# Minibinder mutations against a 5'-3' exonuclease

The target was a 5'-3' exonuclease from the Terrabacteria group.

Target sequence: MGKLILIDGNSIANRAFYALPLLTNEKGIYTNAVYGFAMMLNNVLENEKPDHVLVAFDAGKTTFRHQTFKGYKGGRQKTPSELSEQFPFIRELLDAYDIPHYELKDYEADDIIGTLAKKAEQDKLETIIITGDRDLTQLASEQTTVYITRKGITDMEKKHT

Starting binder sequence: MIEKIIRIFKPFKLFLKYLLSMIKAAIDSDLSDDEKKEMFEQLAKNLRKEIRRFKKKIKEALQ

Structure prediction before any mutation:
């Protein structure tokens, strides 16, 4: 029927955050993640020209557990406050594009994406998943392609079945 | 037509806001002169790219 893009919002925001300098003056406003997210989004929309786009975000529960920073080397679910503060800007950007975005209490973005990708397969939609999380490559199928962001935010590795 | 132009303009305005914020932060930062130069060059490259995309979308919306 059409082309659907599912974006792992937290994963992409995290990649943008670490790919660009974390800068602020004494006023404390950071925009590196939202700037990088905007660049990725613009590239994807131009290159893929999808019929539908949806962005999934993690519920806050997981990020709360990983917000304690004590020199501890944590997993990729760690969310610094400087990144967390930018999510309202990212949601504002998505609203400007009229792109729906969702989070569900107690669920991660990859759970939401997995569920939607399965439903899209049932509806015979061509689906593209955009993420920085290689674990989502297991969702690839004949109808679902997974794009893994690389070092930057504009360079992606394509995965097919 | 007017609805299409508004939809194109809104995200472009936000991009300029974020880009301007990155520029102001770099000017105010402790980055070295070489680091600032590299950052401004990349920001300028991205700005030119987004202006091209904006102009293309406006041209298509006016057709």
């Amino acid at each position: 029927m059409g082309k659907l893009i599912l974006i792992d919002g937290n994963s992409i925001a995290n990649r943008a955050f670490y790919a660009l300098p974390l800068l602020t003056n004494e006023k404390g406003i950071y925009t590196n993640a939202v700037y990088g997210f905007a660049m990725m989004l613009n590239n994807v929309l131009e290159n893929e020209k999808p019929d539908h786009v949806l962005v999934a975000f993690d519920a806050g529960k997981t990020t709360f557990r990983h917000q304690t920073f004590k020199g501890y080397k944590g997993g990729r679910q760690k969310t610094p406050s400087e990144l967390s503060e930018q999510f309202p800007f990212i949601r504002e950007l998505l609203d400007a594009y009229d792109i729906p975005h969702y989070e569900l209490k107690d669920y991660e973005a990859d759970d939401i994406i997995g569920t939607l990708a399965k439903k899209a397969e049932q509806d015979k939609l061509e689906t593209i998943i955009i993420t920085g999380d290689r674990d989502l490559t297991q969702l690839a199928s004949e109808q679902t392609t997974v794009y893994i962001t690389r070092k930057g935010i504009t360079d992606m590795e394509k995965k097919h079945t | 037509m007017i609805e299409k132009i508004i939809r194109i303009f809104k995200p472009f305005k936000l991009f300029l806001k974020y880009l301007l914020s990155m520029i102001k932060a770099a000017i105010d930062s402790d980055l070295s002169d070489d680091e600032k130069k590299e950052m401004f060059e990349q920001l300028a490259k991205n700005l030119r790219k987004e202006i091209r995309r904006f102009k293309k979308k406006i041209k298509e919306a006016l057709q």

All structures and outcomes here were predicted, not measured, and real binding may differ.

Step 1. The binder mutations F15M/S21D ranked lower than the starting design, which served as the first reference. F15 had rested against target Y35 and M39, and S21 had hydrogen-bonded to target T31. The variant could not be placed reliably; losing the aromatic ring or introducing a charge beside T31 may have been responsible.

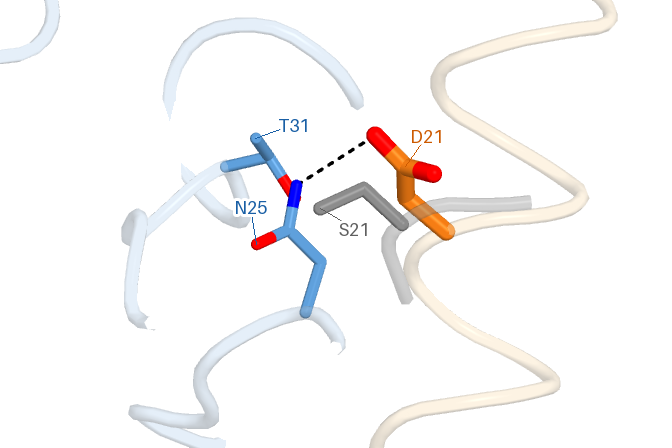
S21D near target N25 and T31, with the old side chain gray, the new one orange and target residues blue. Only one of the repeated predictions is pictured each time, with dashes for its possible hydrogen bonds; the discussion ignores those that don't recur across predictions.

Step 2. K10D/E50P was predicted to be severely damaging. Binder K10 had only grazed target A96, whereas E50 had hydrogen-bonded to target N42. No dependable binding mode emerged. Proline cannot make that bond and probably disturbed helix 2, although the charge reversal may also have contributed.

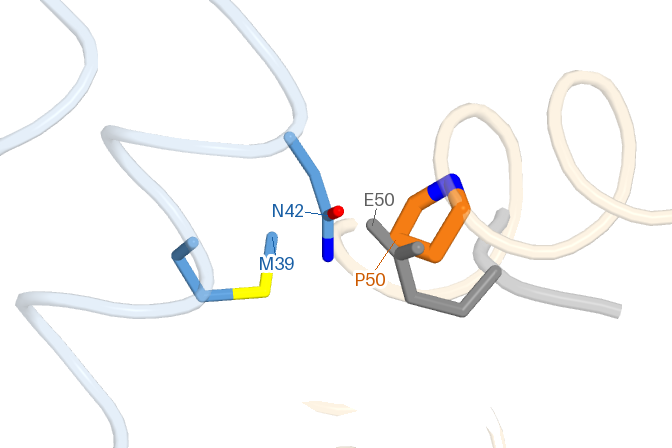
E50P with target M39 and N42.

Step 3. With N46M, the modelled interaction became much weaker. Binder N46 had hydrogen-bonded to target Y35 while lying against target M39, and without it the binder's placement was uncertain. This suggested that the site needed a compact polar amide, which the longer, nonpolar methionine could not replace.

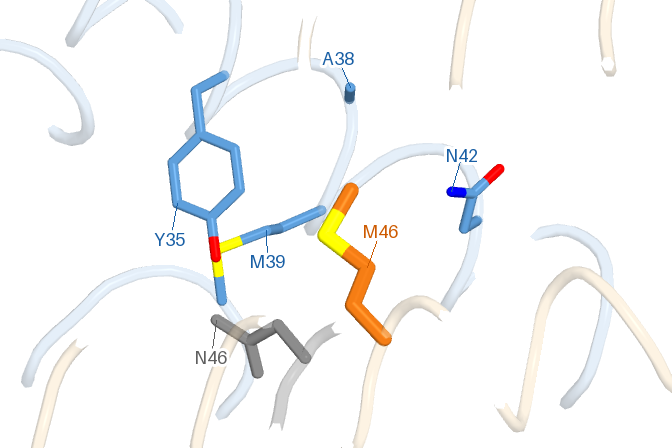
N46M with target Y35, A38, M39 and N42.

Step 4. N46M/R53F ranked far below the reference. Binder R53 had formed a hydrogen bond to target N43 and a salt bridge with target E46, neither possible for phenylalanine. The complex was poorly defined, but since N46M alone had done similar harm, the cost of R53F remained unknown.

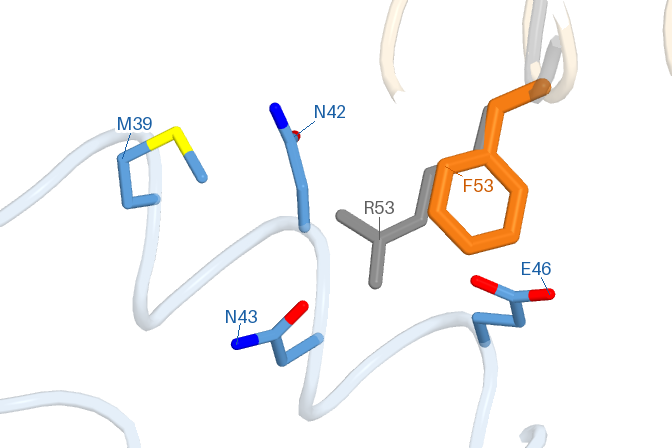
R53F, overlaid on the reference pose, with target M39, N42, N43 and E46.

Step 5. P11V/A26N weakened the modelled interaction. In helix 1, P11 had sat against target A96 and Y97, and A26 had brushed target L23. A larger polar group beside that leucine may have been unfavorable, but with no reliable pose, neither mutation could be singled out.

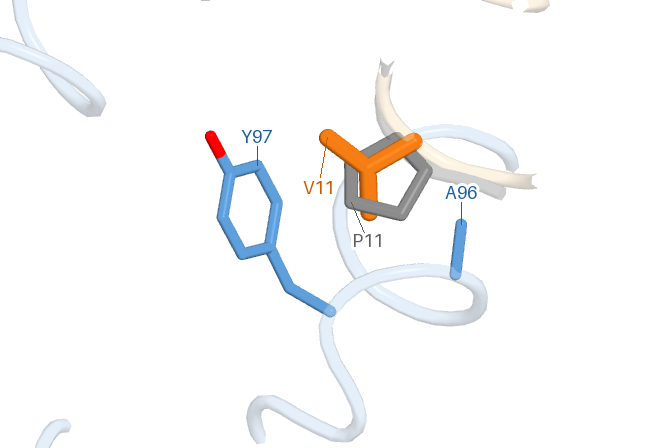
P11V with target A96 and Y97.

Step 6. Y18I/N46I was predicted to be highly damaging. Binder Y18 had nestled against target V34, Y35 and L93 and hydrogen-bonded to the backbone of target F89. Isoleucine side chains could supply neither that bond nor the one from binder N46, which may explain why the variant found no convincing position.

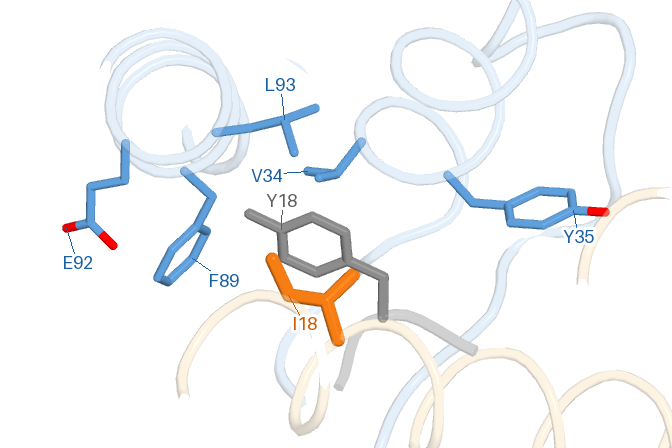
Y18I with target V34, Y35, F89, E92 and L93.

Step 7. K17Q/L31F ranked lower. Binder K17 had made marginal contact with target E92, and Q17 had no lasting partner. In the binder's loop, F31 leaned on target L23 just as leucine had. Lost charge attraction or extra bulk could have mattered, but the contacts gave no clear answer.

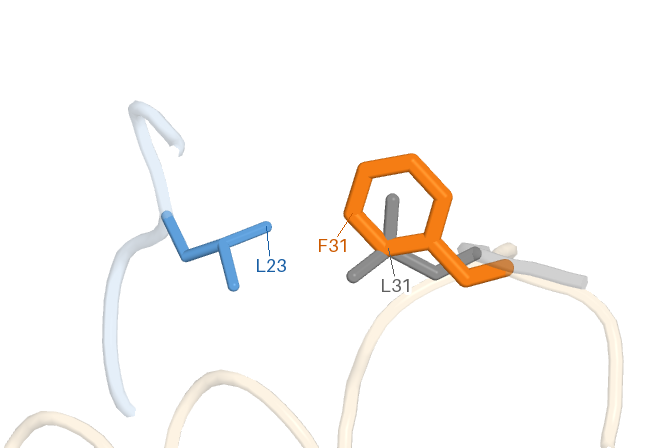
L31F with target L23.

Step 8. M39I was predicted to be tolerated, ranking about level with the reference, and was not kept. This helix 2 side chain shifted its contact from target L23 to P21, apparently exchanging one hydrophobic contact for a comparable one.

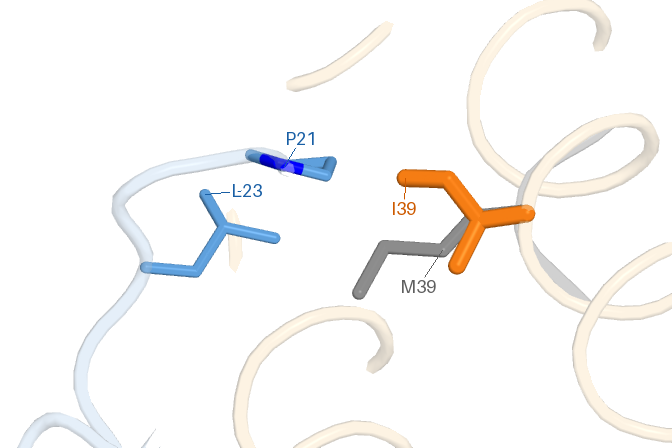
M39I with target P21 and L23.

Step 9. For P11I/N46V, the modelled interaction was far weaker. The contacts of binder P11 with target A96 and Y97, and of binder N46 with target Y35 and M39, gave way to an uncertain pose. Another nonpolar residue at position 46 was the likely cause, though P11I could have added to it.

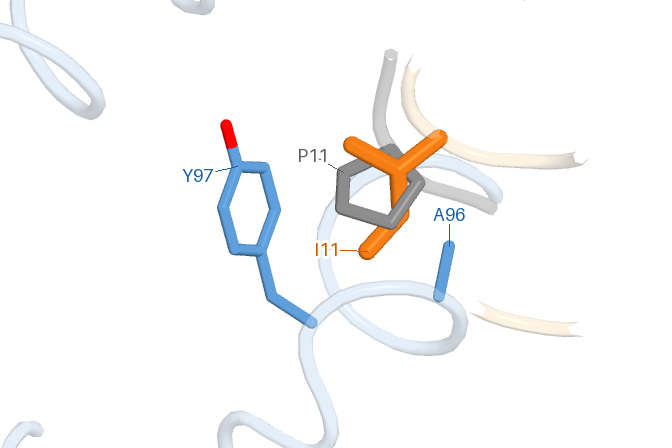
P11I with target A96 and Y97.

Step 10. P11V/L14V ranked higher and became the reference. V11 kept the contact with target Y97 but not A96, while position 14 went from touching target E92 and L93 to touching L93, A96 and Y97. Binder Y18 gained target T31 but lost L93 and its bond to the F89 backbone. Binder K56 gained a salt bridge with target E46, and binder R53 stopped packing against target N42. The paired valines may have fitted this hydrophobic patch better, and the result cast suspicion on A26N in step 5.

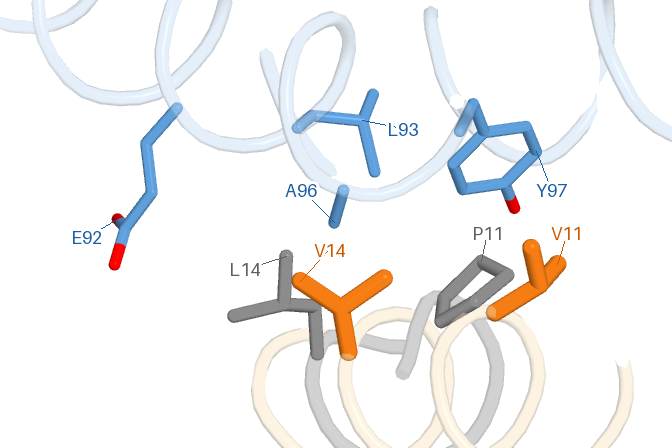
P11V/L14V with target E92, L93, A96 and Y97.

Step 11. A25L was predicted to be very damaging. Binder A25 had lain against the target loop around L23, and the leucine variant had no trustworthy placement. There was probably room for little more than a methyl group.

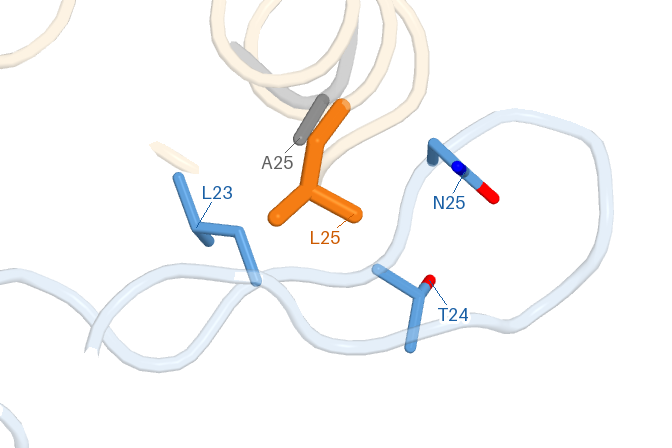
A25L, overlaid on the reference pose, with target L23, T24 and N25.

Step 12. D28P ranked far lower. Binder D28 had made no persistent target contact, so lost contacts did not explain why the complex became ill-defined. Proline may have distorted the end of helix 1, next to the target loop.

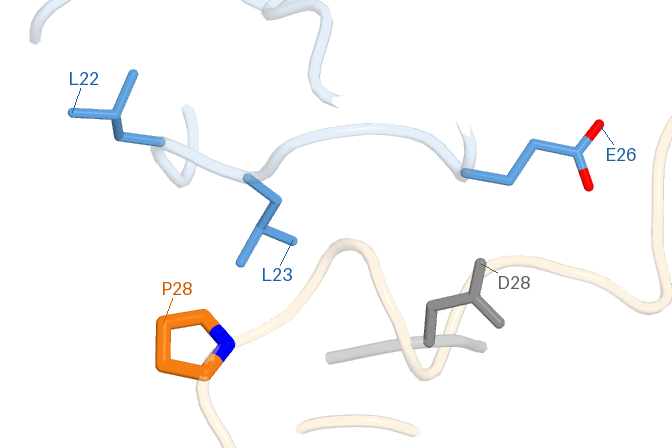
D28P, overlaid on the reference pose, with target L22, L23 and E26.

Step 13. L19A strengthened the modelled interaction and was carried forward. Both leucine and alanine touched target Y35, so the contacts left the gain unexplained. The smaller, helix-favoring alanine may have eased crowding around the tyrosine ring.

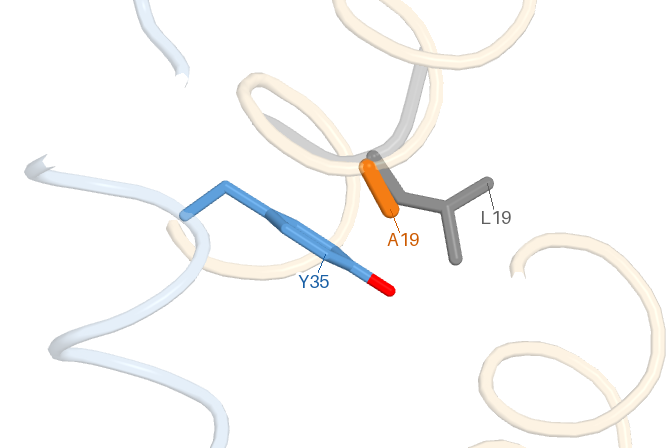
L19A with target Y35.

Step 14. V11F/A19W was predicted to be damaging. The aromatic replacements still met target Y97 and Y35, respectively, but binder V14 lost contact with Y97. Binder R53 traded a hydrogen bond to the backbone of target N42 for packing against that residue. Bulk at either position may have shifted how the helices sat.

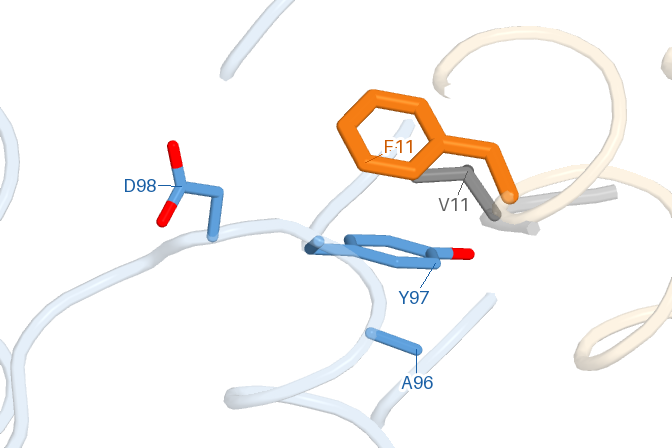
V11F with target A96, Y97 and D98.

Step 15. R7K/D28K was predicted to be strongly advantageous and gave the new reference. K7 preserved arginine's packing and salt bridge with target D98. Where D28 had lacked a stable partner, K28 hydrogen-bonded to target T24 and lay along T24, N25 and E26, although binder R53 lost its bond to the target N42 backbone. Swapping a negative charge for a positive one near acidic E26 plausibly helped, but neither mutation was tested alone.

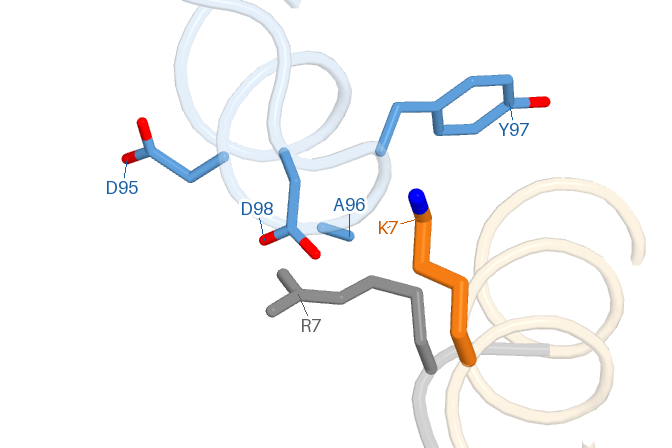
R7K with target D95, A96, Y97 and D98.

Step 16. K24R/K28N left the modelled interaction essentially unchanged and was not adopted. R24 retained lysine's salt bridge with target E26, whereas N28 lost the bond to target T24 and only skimmed N25 and E26. Either arginine compensated, or the gain in step 15 owed more to removing D28, or to R7K, than to the K28 contacts.

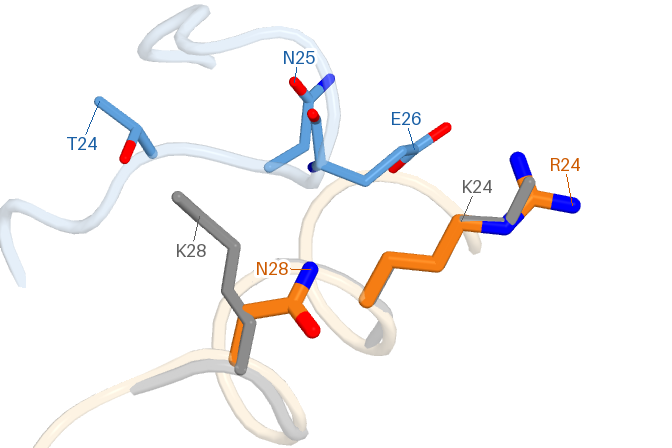
K24R/K28N with target T24, N25 and E26.

The best design came from step 15, carried R7K/P11V/L14V/L19A/D28K, and ranked far above the start with a confidently predicted interface.

Final binder sequence: MIEKIIKIFKVFKVFLKYALSMIKAAIKSDLSDDEKKEMFEQLAKNLRKEIRRFKKKIKEALQ

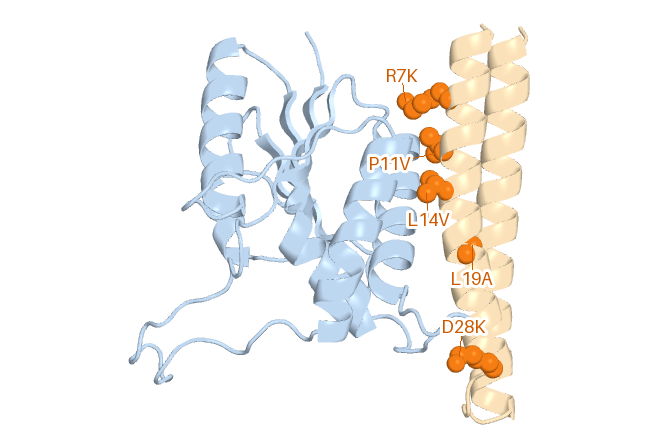
The final complex, with the target pale blue, the binder pale orange and side chains that differ from the start as orange spheres.

Overall, the predictions favored a hydrophobic face on helix 1, with binder F15, Y18 and M22 gathered around target Y35. Modest side chains suited the positions nearby: valines at 11 and 14 against the target patch of L93, A96 and Y97, alanine at 19 beside target Y35, and alanine at 25 against target L23. Binder L31 and M39 also covered that leucine, and isoleucine was tolerated at 39.

Around this core, the predictions favored positive residues facing the target's acids: binder K7 and K10 at D98, K17 at E92, and lysine or arginine at 24 by E26. Lysine suited position 28, as did asparagine when paired with R24. The favored design also kept its hydrogen bonds from binder S21, E50 and R53 to target T31, N42 and N43, respectively, and from binder N46 to target Y35, the one best supported by a single mutation. The clearest things to avoid were a nonpolar residue at 46, bulk at 25 and new prolines in the helices, with less certain evidence against large aromatics at 11 and 19.